# Editing a minibinder against YdaF

The binder covers a patch of YdaF, a ribosomal N-acetyltransferase from Pseudomonadota, where one face of a helix lies beside β-strands and a loop near the N-terminus. Every structure and every effect on binding described here comes from computation, not measurement.

Target sequence: MKTEVRGVANFSNVLRGSFHACFLGYSLGEKWQGQGLMHEALQTAIRYMLRQQRMHRIMANYMPHNHRSGALLTRLGFEREGYAKDYLLIDGQWQDHVLTALTNKEWLPPR

Starting binder, 89 residues: MSLKKNLEIQKKVMKKFFKKKGYKIDEKELDRNFKEIYEFFKEEGLVGNIKLNIFLTASFIFSQVVSPEDIEKLIAEFMEEAIKELESQ

Modelled complex:
């Protein structure tokens, strides 16, 4: 039986103009949990978005009880900016989310 | 296998995959994206972790093309096809 790496890192709602921002969504497969592989993958993907795609801001939000996501985002350098009540409909219920972002302090206008 | 050959194979697989799934692809934009990904991976030194390389490549490109509700499933399917093709080399 082949062992498969499963998961996704999705950078959505990429906006340019005055914003230069996007949202990070991800899901963790069993092979990513507890091994630091997802941290490495996300760290690399974030560097790509900040450096090659020249994003100023990446936003990532998580449900308050999802302590693994909160810890992972903190390790990746995301900072809490707020709390959104009834933010997303998940399994038939509107769920609160902690709002976080990572900003690129070295961002410069396009060449 | 070299990073360059690896990414060329991935690009061929991705073009066939998108065509099969009914996605229209701007091939100039795709070529540009793969060139940027190549330069990035060359700097980062990710050549030796083939599954991570494929996962990141698909994540960067599918985020721009595929709807959020489908992206995880389609990335998984693409990865299966790409790994299979790369292993047959």
């Amino acid at each position: 039986m082949k062992t498969e790496v499963r998961g996704v890192a999705n950078f959505s709602n990429v906006l340019r103009g005055s914003f230069h921002a996007c949202f990070l969504g991800y899901s963790l497969g069993e092979k990513w949990q507890g091994q630091g592989l997802m941290h490495e993958a996300l760290q690399t993907a974030i560097r790509y978005m900040l450096r090659q795609q020249r994003m100023h801001r990446i936003m990532a939000n998580y449900m308050p009880h999802n302590h693994r996501s909160g810890a992972l985002l903190t390790r990746l350098g995301f900072e809490r900016e707020g709390y959104a009540k009834d933010y997303l409909l998940i399994d038939g219920q509107w769920q609160d989310h902690v709002l976080t972002a990572l900003t690129n302090k070295e961002w410069l206008p396009p060449r | 296998m070299s990073l360059k050959k690896n990414l060329e194979i991935q690009k061929k697989v991705m073009k066939k995959f998108f065509k099969k799934k009914g996605y229209k692809i701007d091939e100039k934009e795709l070529d540009r994206n793969f060139k940027e990904i190549y330069e990035f991976f060359k700097e980062e030194g990710l050549v030796g972790n083939i599954k991570l390389n494929i996962f990141l490549t698909a994540s960067f490109i599918f985020s721009q093309v595929v709807s959020p509700e489908d992206i995880e499933k389609l990335i998984a399917e693409f990865m299966e096809e790409a790994i299979k093709e790369l292993e047959s080399q």

Each mutant is built on and compared with the reference, the best design so far. Edited residues always belong to the binder.

## Mutant 1: E36->N

E36, in binder helix 2, hydrogen-bonds to target Q53. What does a shorter, neutral side chain do here?

Prediction: Affinity is essentially unchanged, and the starting design remains the reference. N36 only grazes target Y48, Q52 and Q53, so the hydrogen bond seems to contribute little.

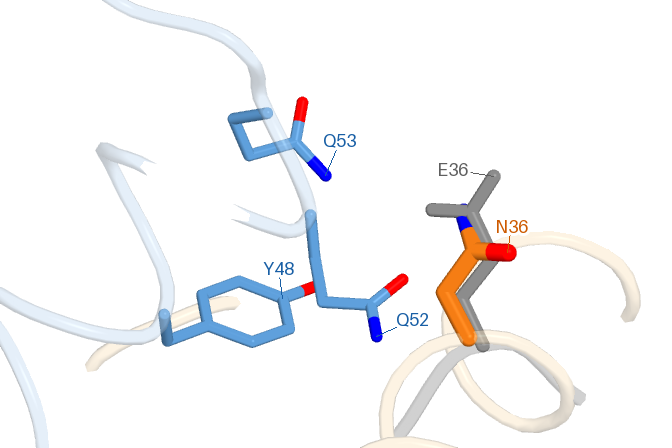
E36->N near target Y48, Q52 and Q53, with the old side chain gray, the new one orange and target residues blue. Only one of the repeated predictions is pictured each time, with dashes for its possible hydrogen bonds; some don't hold up in repeat predictions, and the text doesn't count them.

## Mutant 2: L56->Y

L56, in helix 3, rests against target A41, T44 and A45. How does tyrosine compare?

Prediction: The mutant is predicted to bind far more weakly, and the model cannot place it reliably. These small target residues sit close to their helix backbone, probably leaving little room for a ring and its hydroxyl.

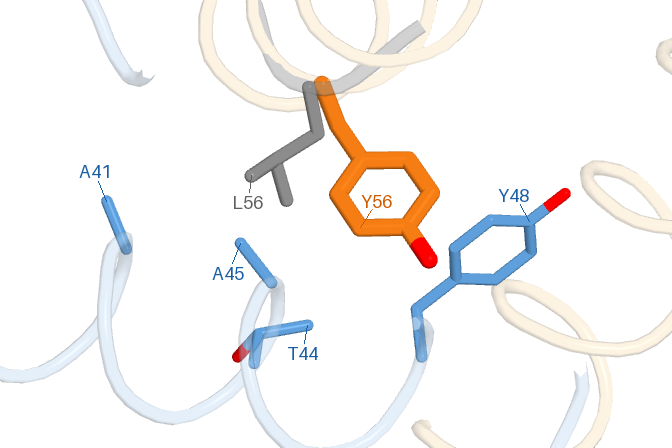
L56->Y laid onto the reference pose, with target A41, T44, A45 and Y48.

## Mutant 3: S63->N

S63, in helix 3, hydrogen-bonds to target N10 and the backbone of F11, and also packs against F11. What follows from substituting an amide?

Prediction: The modelled interaction gets weaker, and the pose becomes uncertain. Asparagine can form hydrogen bonds too, but its longer reach may not match a spacing that suits serine.

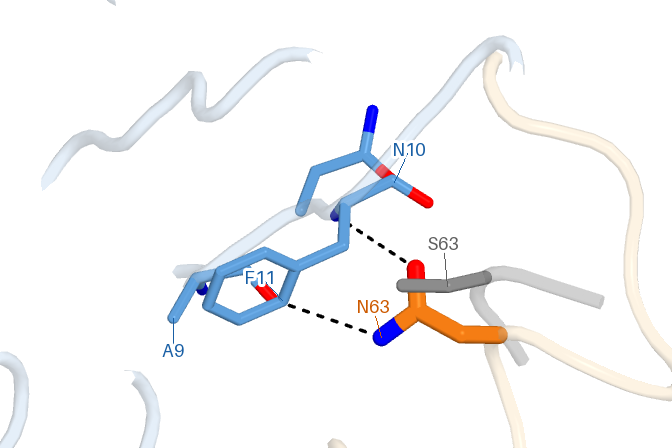
S63->N beside target A9, N10 and F11.

## Mutant 4: F40->L

F40, in helix 2, lies across target T44, R47, Y48 and Q52. What happens with leucine?

Prediction: Computed affinity falls sharply, with no dependable pose. Leucine is still hydrophobic, but likely covers less of this patch than a flat ring does.

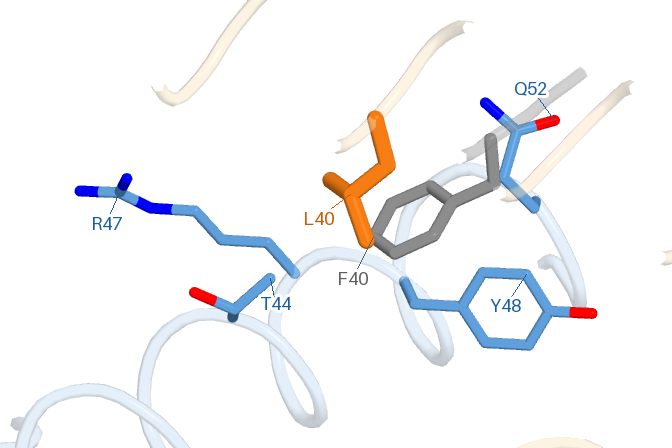
F40->L with target T44, R47, Y48 and Q52.

## Mutant 5: E44->Q and F55->Y

E44, in helix 2, forms salt bridges with target R47 and R51 and packs against R47. F55, in helix 3, contacts target G7, V8, A9, W32 and A41. How do these edits fare together?

Prediction: The pair is computed to be strongly unfavorable, and its placement is unclear. Removing the charge or putting a hydroxyl into a nonpolar site could each be responsible.

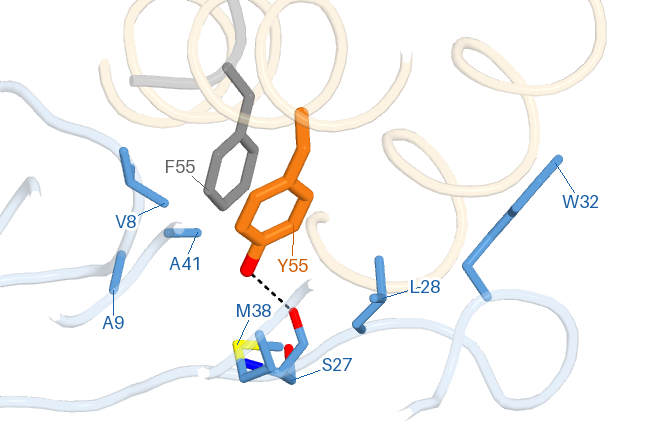
F55->Y among target V8, A9, W32, M38 and A41.

## Mutant 6: F40->A

Alanine trims the ring that covers target T44, R47, Y48 and Q52 down to a methyl group. What is the effect?

Prediction: Modelled binding is much weaker, and no trustworthy complex emerges. Alanine favors helices, so lost packing is a likelier cause than a disrupted helix 2.

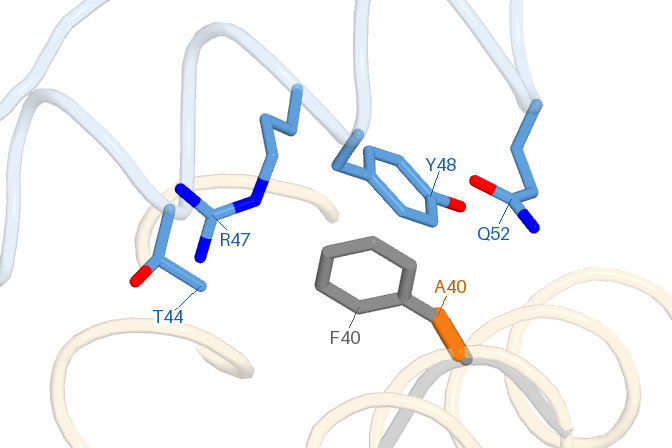
F40->A laid onto the reference pose, with target T44, R47, Y48 and Q52.

## Mutant 7: F55->L and L56->Y

F55 reaches from target G7, V8 and A9 to W32 and A41, while L56 covers A41, T44 and A45. What if the aromatic ring moves along by one position?

Prediction: Predicted affinity falls steeply, leaving the pose unresolved. L56->Y does this alone, and shrinking its neighbor evidently does not compensate.

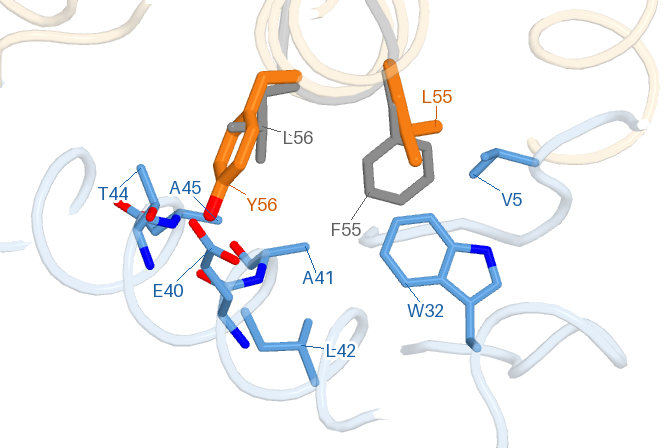
F55->L and L56->Y laid onto the reference pose, with target W32, E40, A41, T44 and A45.

## Mutant 8: E44->M and I75->T

E44 pairs with target R47 and R51, and I75, in helix 4, packs against target V8. How does the binder respond to both edits?

Prediction: The modelled interaction gets far weaker, without a reliable arrangement. Methionine cannot form salt bridges and threonine offers less nonpolar surface, but their effects cannot be separated.

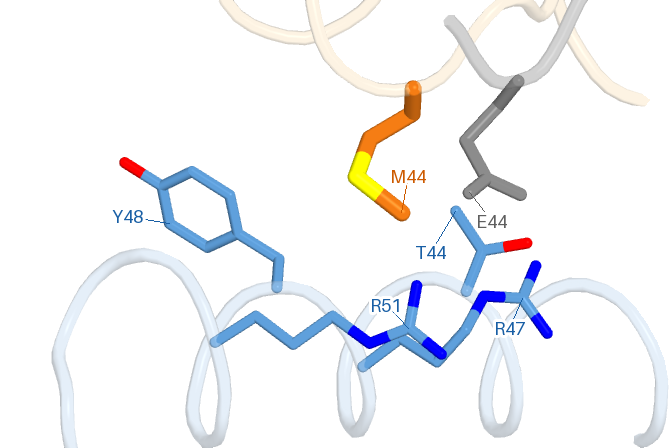
E44->M near target T44, R47, Y48 and R51.

## Mutant 9: F40->N

Several of F40's target partners, T44, R47, Y48 and Q52, carry polar groups. How does asparagine do among them?

Prediction: The edit is computed to be highly unfavorable, and the docking is uncertain. Together with leucine and alanine, this suggests that the site wants a broad aromatic face.

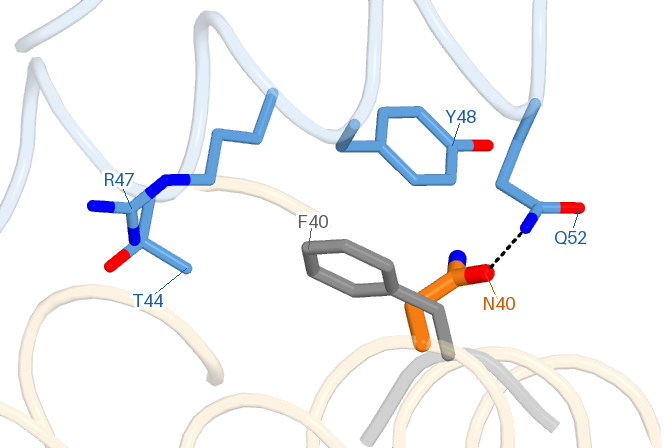
F40->N facing target T44, R47, Y48 and Q52.

## Mutant 10: F55->L

F55 touches target G7, V8, A9, W32 and A41. What does leucine do when it is the only edit?

Prediction: The mutant is predicted to bind more weakly and lacks a well-defined pose. Leucine probably fills the space between the target's strand and helix less completely.

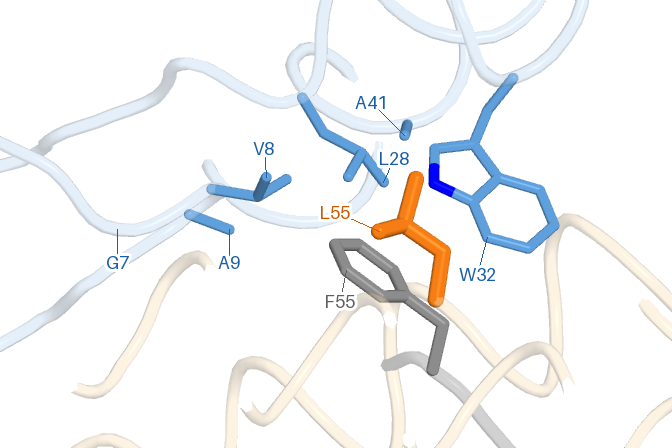
F55->L with target G7, V8, A9, W32 and A41.

## Mutant 11: L56->F

L56 sits on target A41, T44 and A45. How does a ring without a hydroxyl behave there?

Prediction: Modelled affinity falls, though less than with tyrosine, and placement is again doubtful. Bulk seems costly in itself, with the hydroxyl perhaps adding to the penalty.

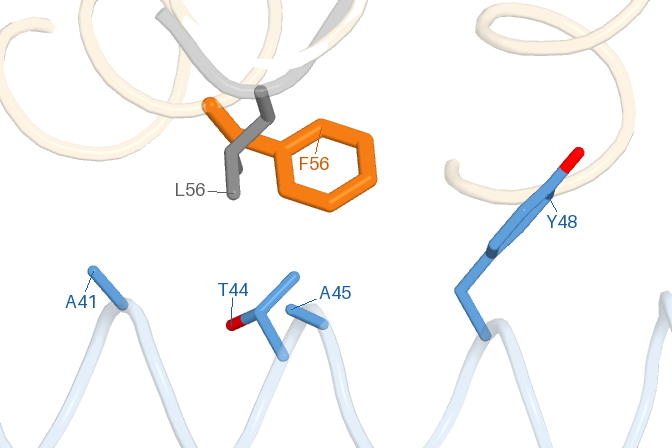
L56->F against target A41, T44, A45 and Y48.

## Mutant 12: E43->F

E43, in helix 2, only brushes target Q52. What does a large hydrophobic group do at this edge?

Prediction: The edit is computed to be unfavorable, with no convincing pose. E43's slight contact does not explain the loss.

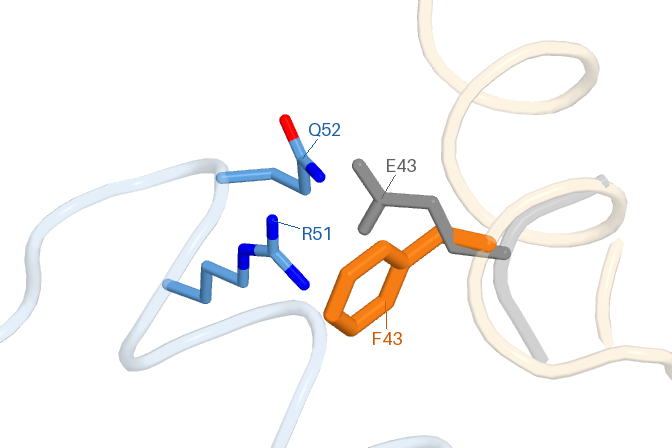
E43->F near target R51 and Q52.

## Mutant 13: F60->H and I75->M

F60, in helix 3, packs against target A45 and Y48, and I75 against target V8. What comes of a more polar ring plus a more flexible chain?

Prediction: Binding is predicted to be much weaker, and the complex is poorly defined. Either edit could loosen nonpolar packing, so neither can be singled out.

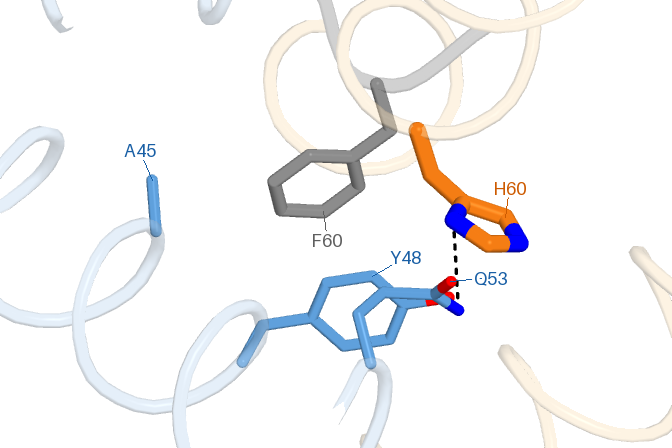
F60->H beside target A45, Y48 and Q53.

## Mutant 14: L52->I and S59->K

In helix 3, L52 touches target E40 and A41, while S59 lies against target A9 and hydrogen-bonds to its backbone. How does this pair fare?

Prediction: Computed affinity drops heavily, and the binder finds no settled position. Lysine may crowd the target strand, or isoleucine's branching may disturb the helix; the mutant does not distinguish these.

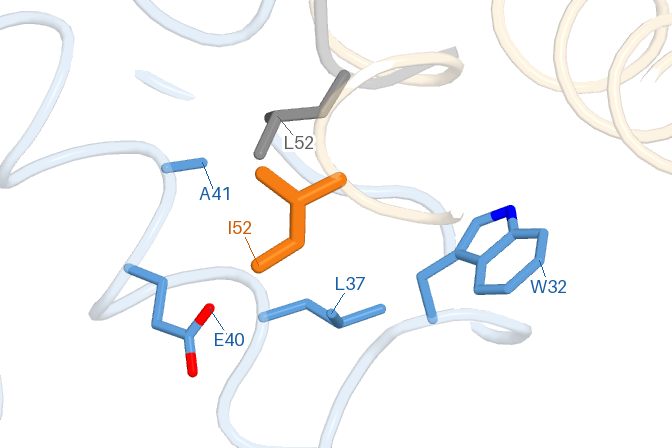
L52->I with target W32, L37, E40 and A41.

## Mutant 15: F60->M

F60 meets target A45 and Y48. What happens when methionine takes its place?

Prediction: The modelled interaction gets much weaker, with no credible pose. As with histidine, the side chain may lack the broad nonpolar face that suits target Y48.

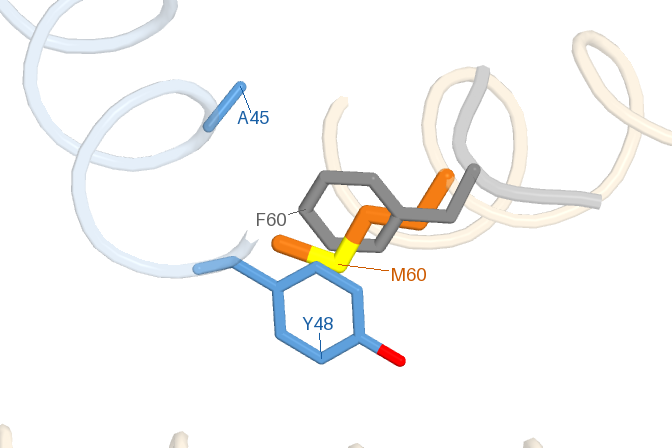
F60->M next to target A45 and Y48.

## Mutant 16: P68->N and I71->V

P68, in a binder loop, scarcely reaches target N10. I71, in helix 4, packs against target V8 and N10. What do these edits do together?

Prediction: The mutant is predicted to bind more tightly and becomes the reference, carrying both edits forward. N68 makes no persistent target contact, and V71 keeps only N10. Binder F55 gains target M38, while binder L56 loses target A41. A more flexible loop or a smaller side chain may let the helices settle differently, but neither edit can be credited alone.

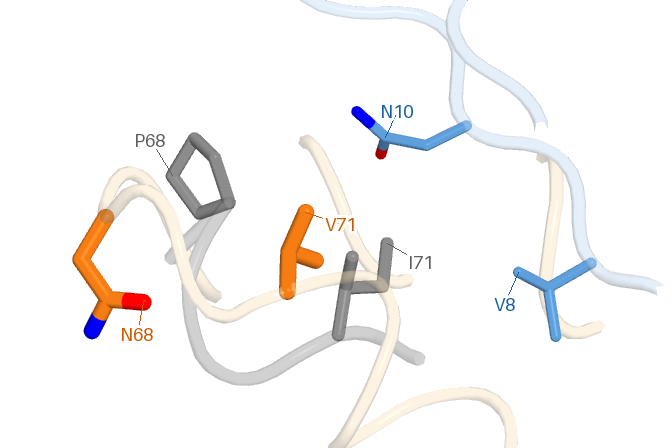
P68->N and I71->V near target V8 and N10.

## Mutant 17: K51->R

Binder K51, in helix 3, has no lasting contact with the target. What does another positive residue do?

Prediction: Predicted affinity rises greatly, and this mutant is the new reference. Binder R51 lies near target R6, a like charge, which does not explain the gain. Elsewhere, binder S59 now packs against target F11 and forms a backbone-to-backbone hydrogen bond with it, and binder A76 meets target V5. Binder S63 loses its bond to the F11 backbone, and binder V71 leaves target N10. The benefit may come indirectly from this reseating.

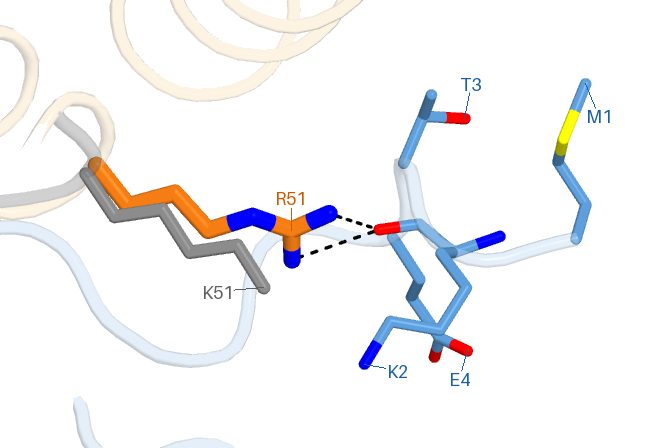
K51->R with target M1, K2, T3 and E4.

## Mutant 18: F55->K

In the current reference, F55 contacts target G7, V8, A9, M38 and A41. How does lysine compare?

Prediction: The edit is computed to be very unfavorable, and the pose is no longer reliable. Lysine gives up the ring, as leucine does, and probably pays further for bringing a charge into a nonpolar site.

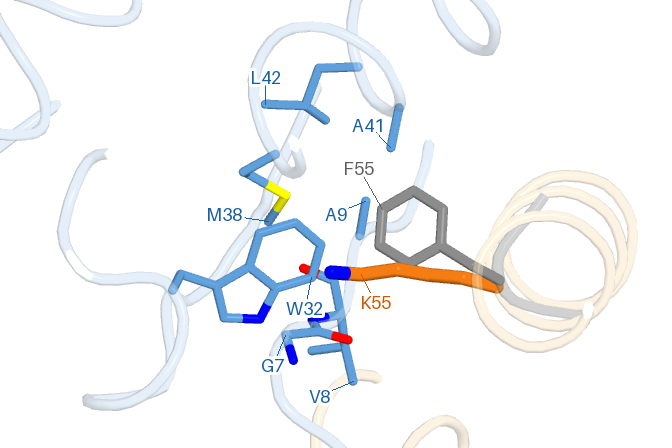
F55->K laid onto the reference pose, with target G7, V8, A9, W32, M38 and A41.

## Mutant 19: E36->N

E36 still hydrogen-bonds to target Q53. What does the edit from mutant 1 do in the current reference?

Prediction: The modelled interaction gets stronger, and the edit is kept. N36 now packs against target Y48. Binder F40 regains a contact with target R47 that had lapsed, while binder A76 loses target V5. The intervening edits may have positioned helix 2 so that the shorter side chain can reach Y48.

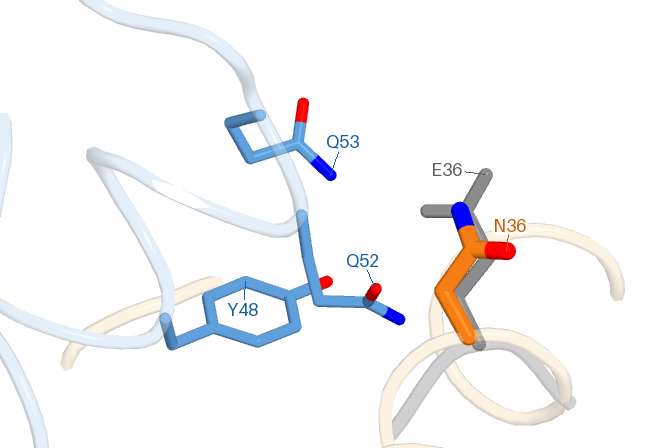
E36->N with target Y48, Q52 and Q53.

## The resulting design

Mutant 19 is the best overall, combining E36->N, K51->R, P68->N and I71->V. It is predicted to bind far more tightly than the starting design, and its interface is modelled with confidence.

Final binder: MSLKKNLEIQKKVMKKFFKKKGYKIDEKELDRNFKNIYEFFKEEGLVGNIRLNIFLTASFIFSQVVSNEDVEKLIAEFMEEAIKELESQ

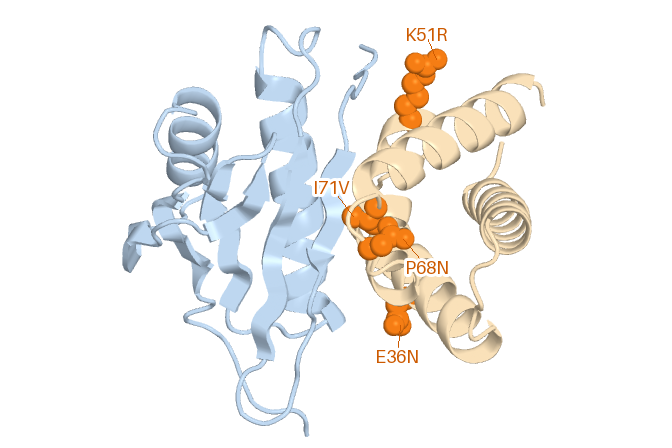
The final complex, with the target pale blue, the binder pale orange and side chains that differ from the start as orange spheres.

## What YdaF wants from a binder

The predictions favor three phenylalanines: binder F40 across target T44, R47, Y48 and Q52; F55 between the target's G7–A9 stretch and M38 and A41; and F60 against target F11, A45 and Y48. Between them, binder position 56 suits leucine over target T44 and A45.

Along the target strand, the models favor small serines: binder S63 bonds to target N10, and S59 lies close to target A9 and F11. Binder E44 complements target R47 and R51, while binder L52 and I75 cover target A41 and V8. Positions 44, 52, 59 and 75 change only in paired edits, so their individual needs are less certain. Binder I37 on target Y48 and binder E72, bonded to target S27, persist but are untested.

The predicted gains come from the margins: arginine at binder position 51, N68 together with V71, and N36 once those are present. The predictions argue against shrinking the three rings or making them polar, placing a charge at 55, adding an aromatic at 43 or 56, and lengthening S63 to asparagine.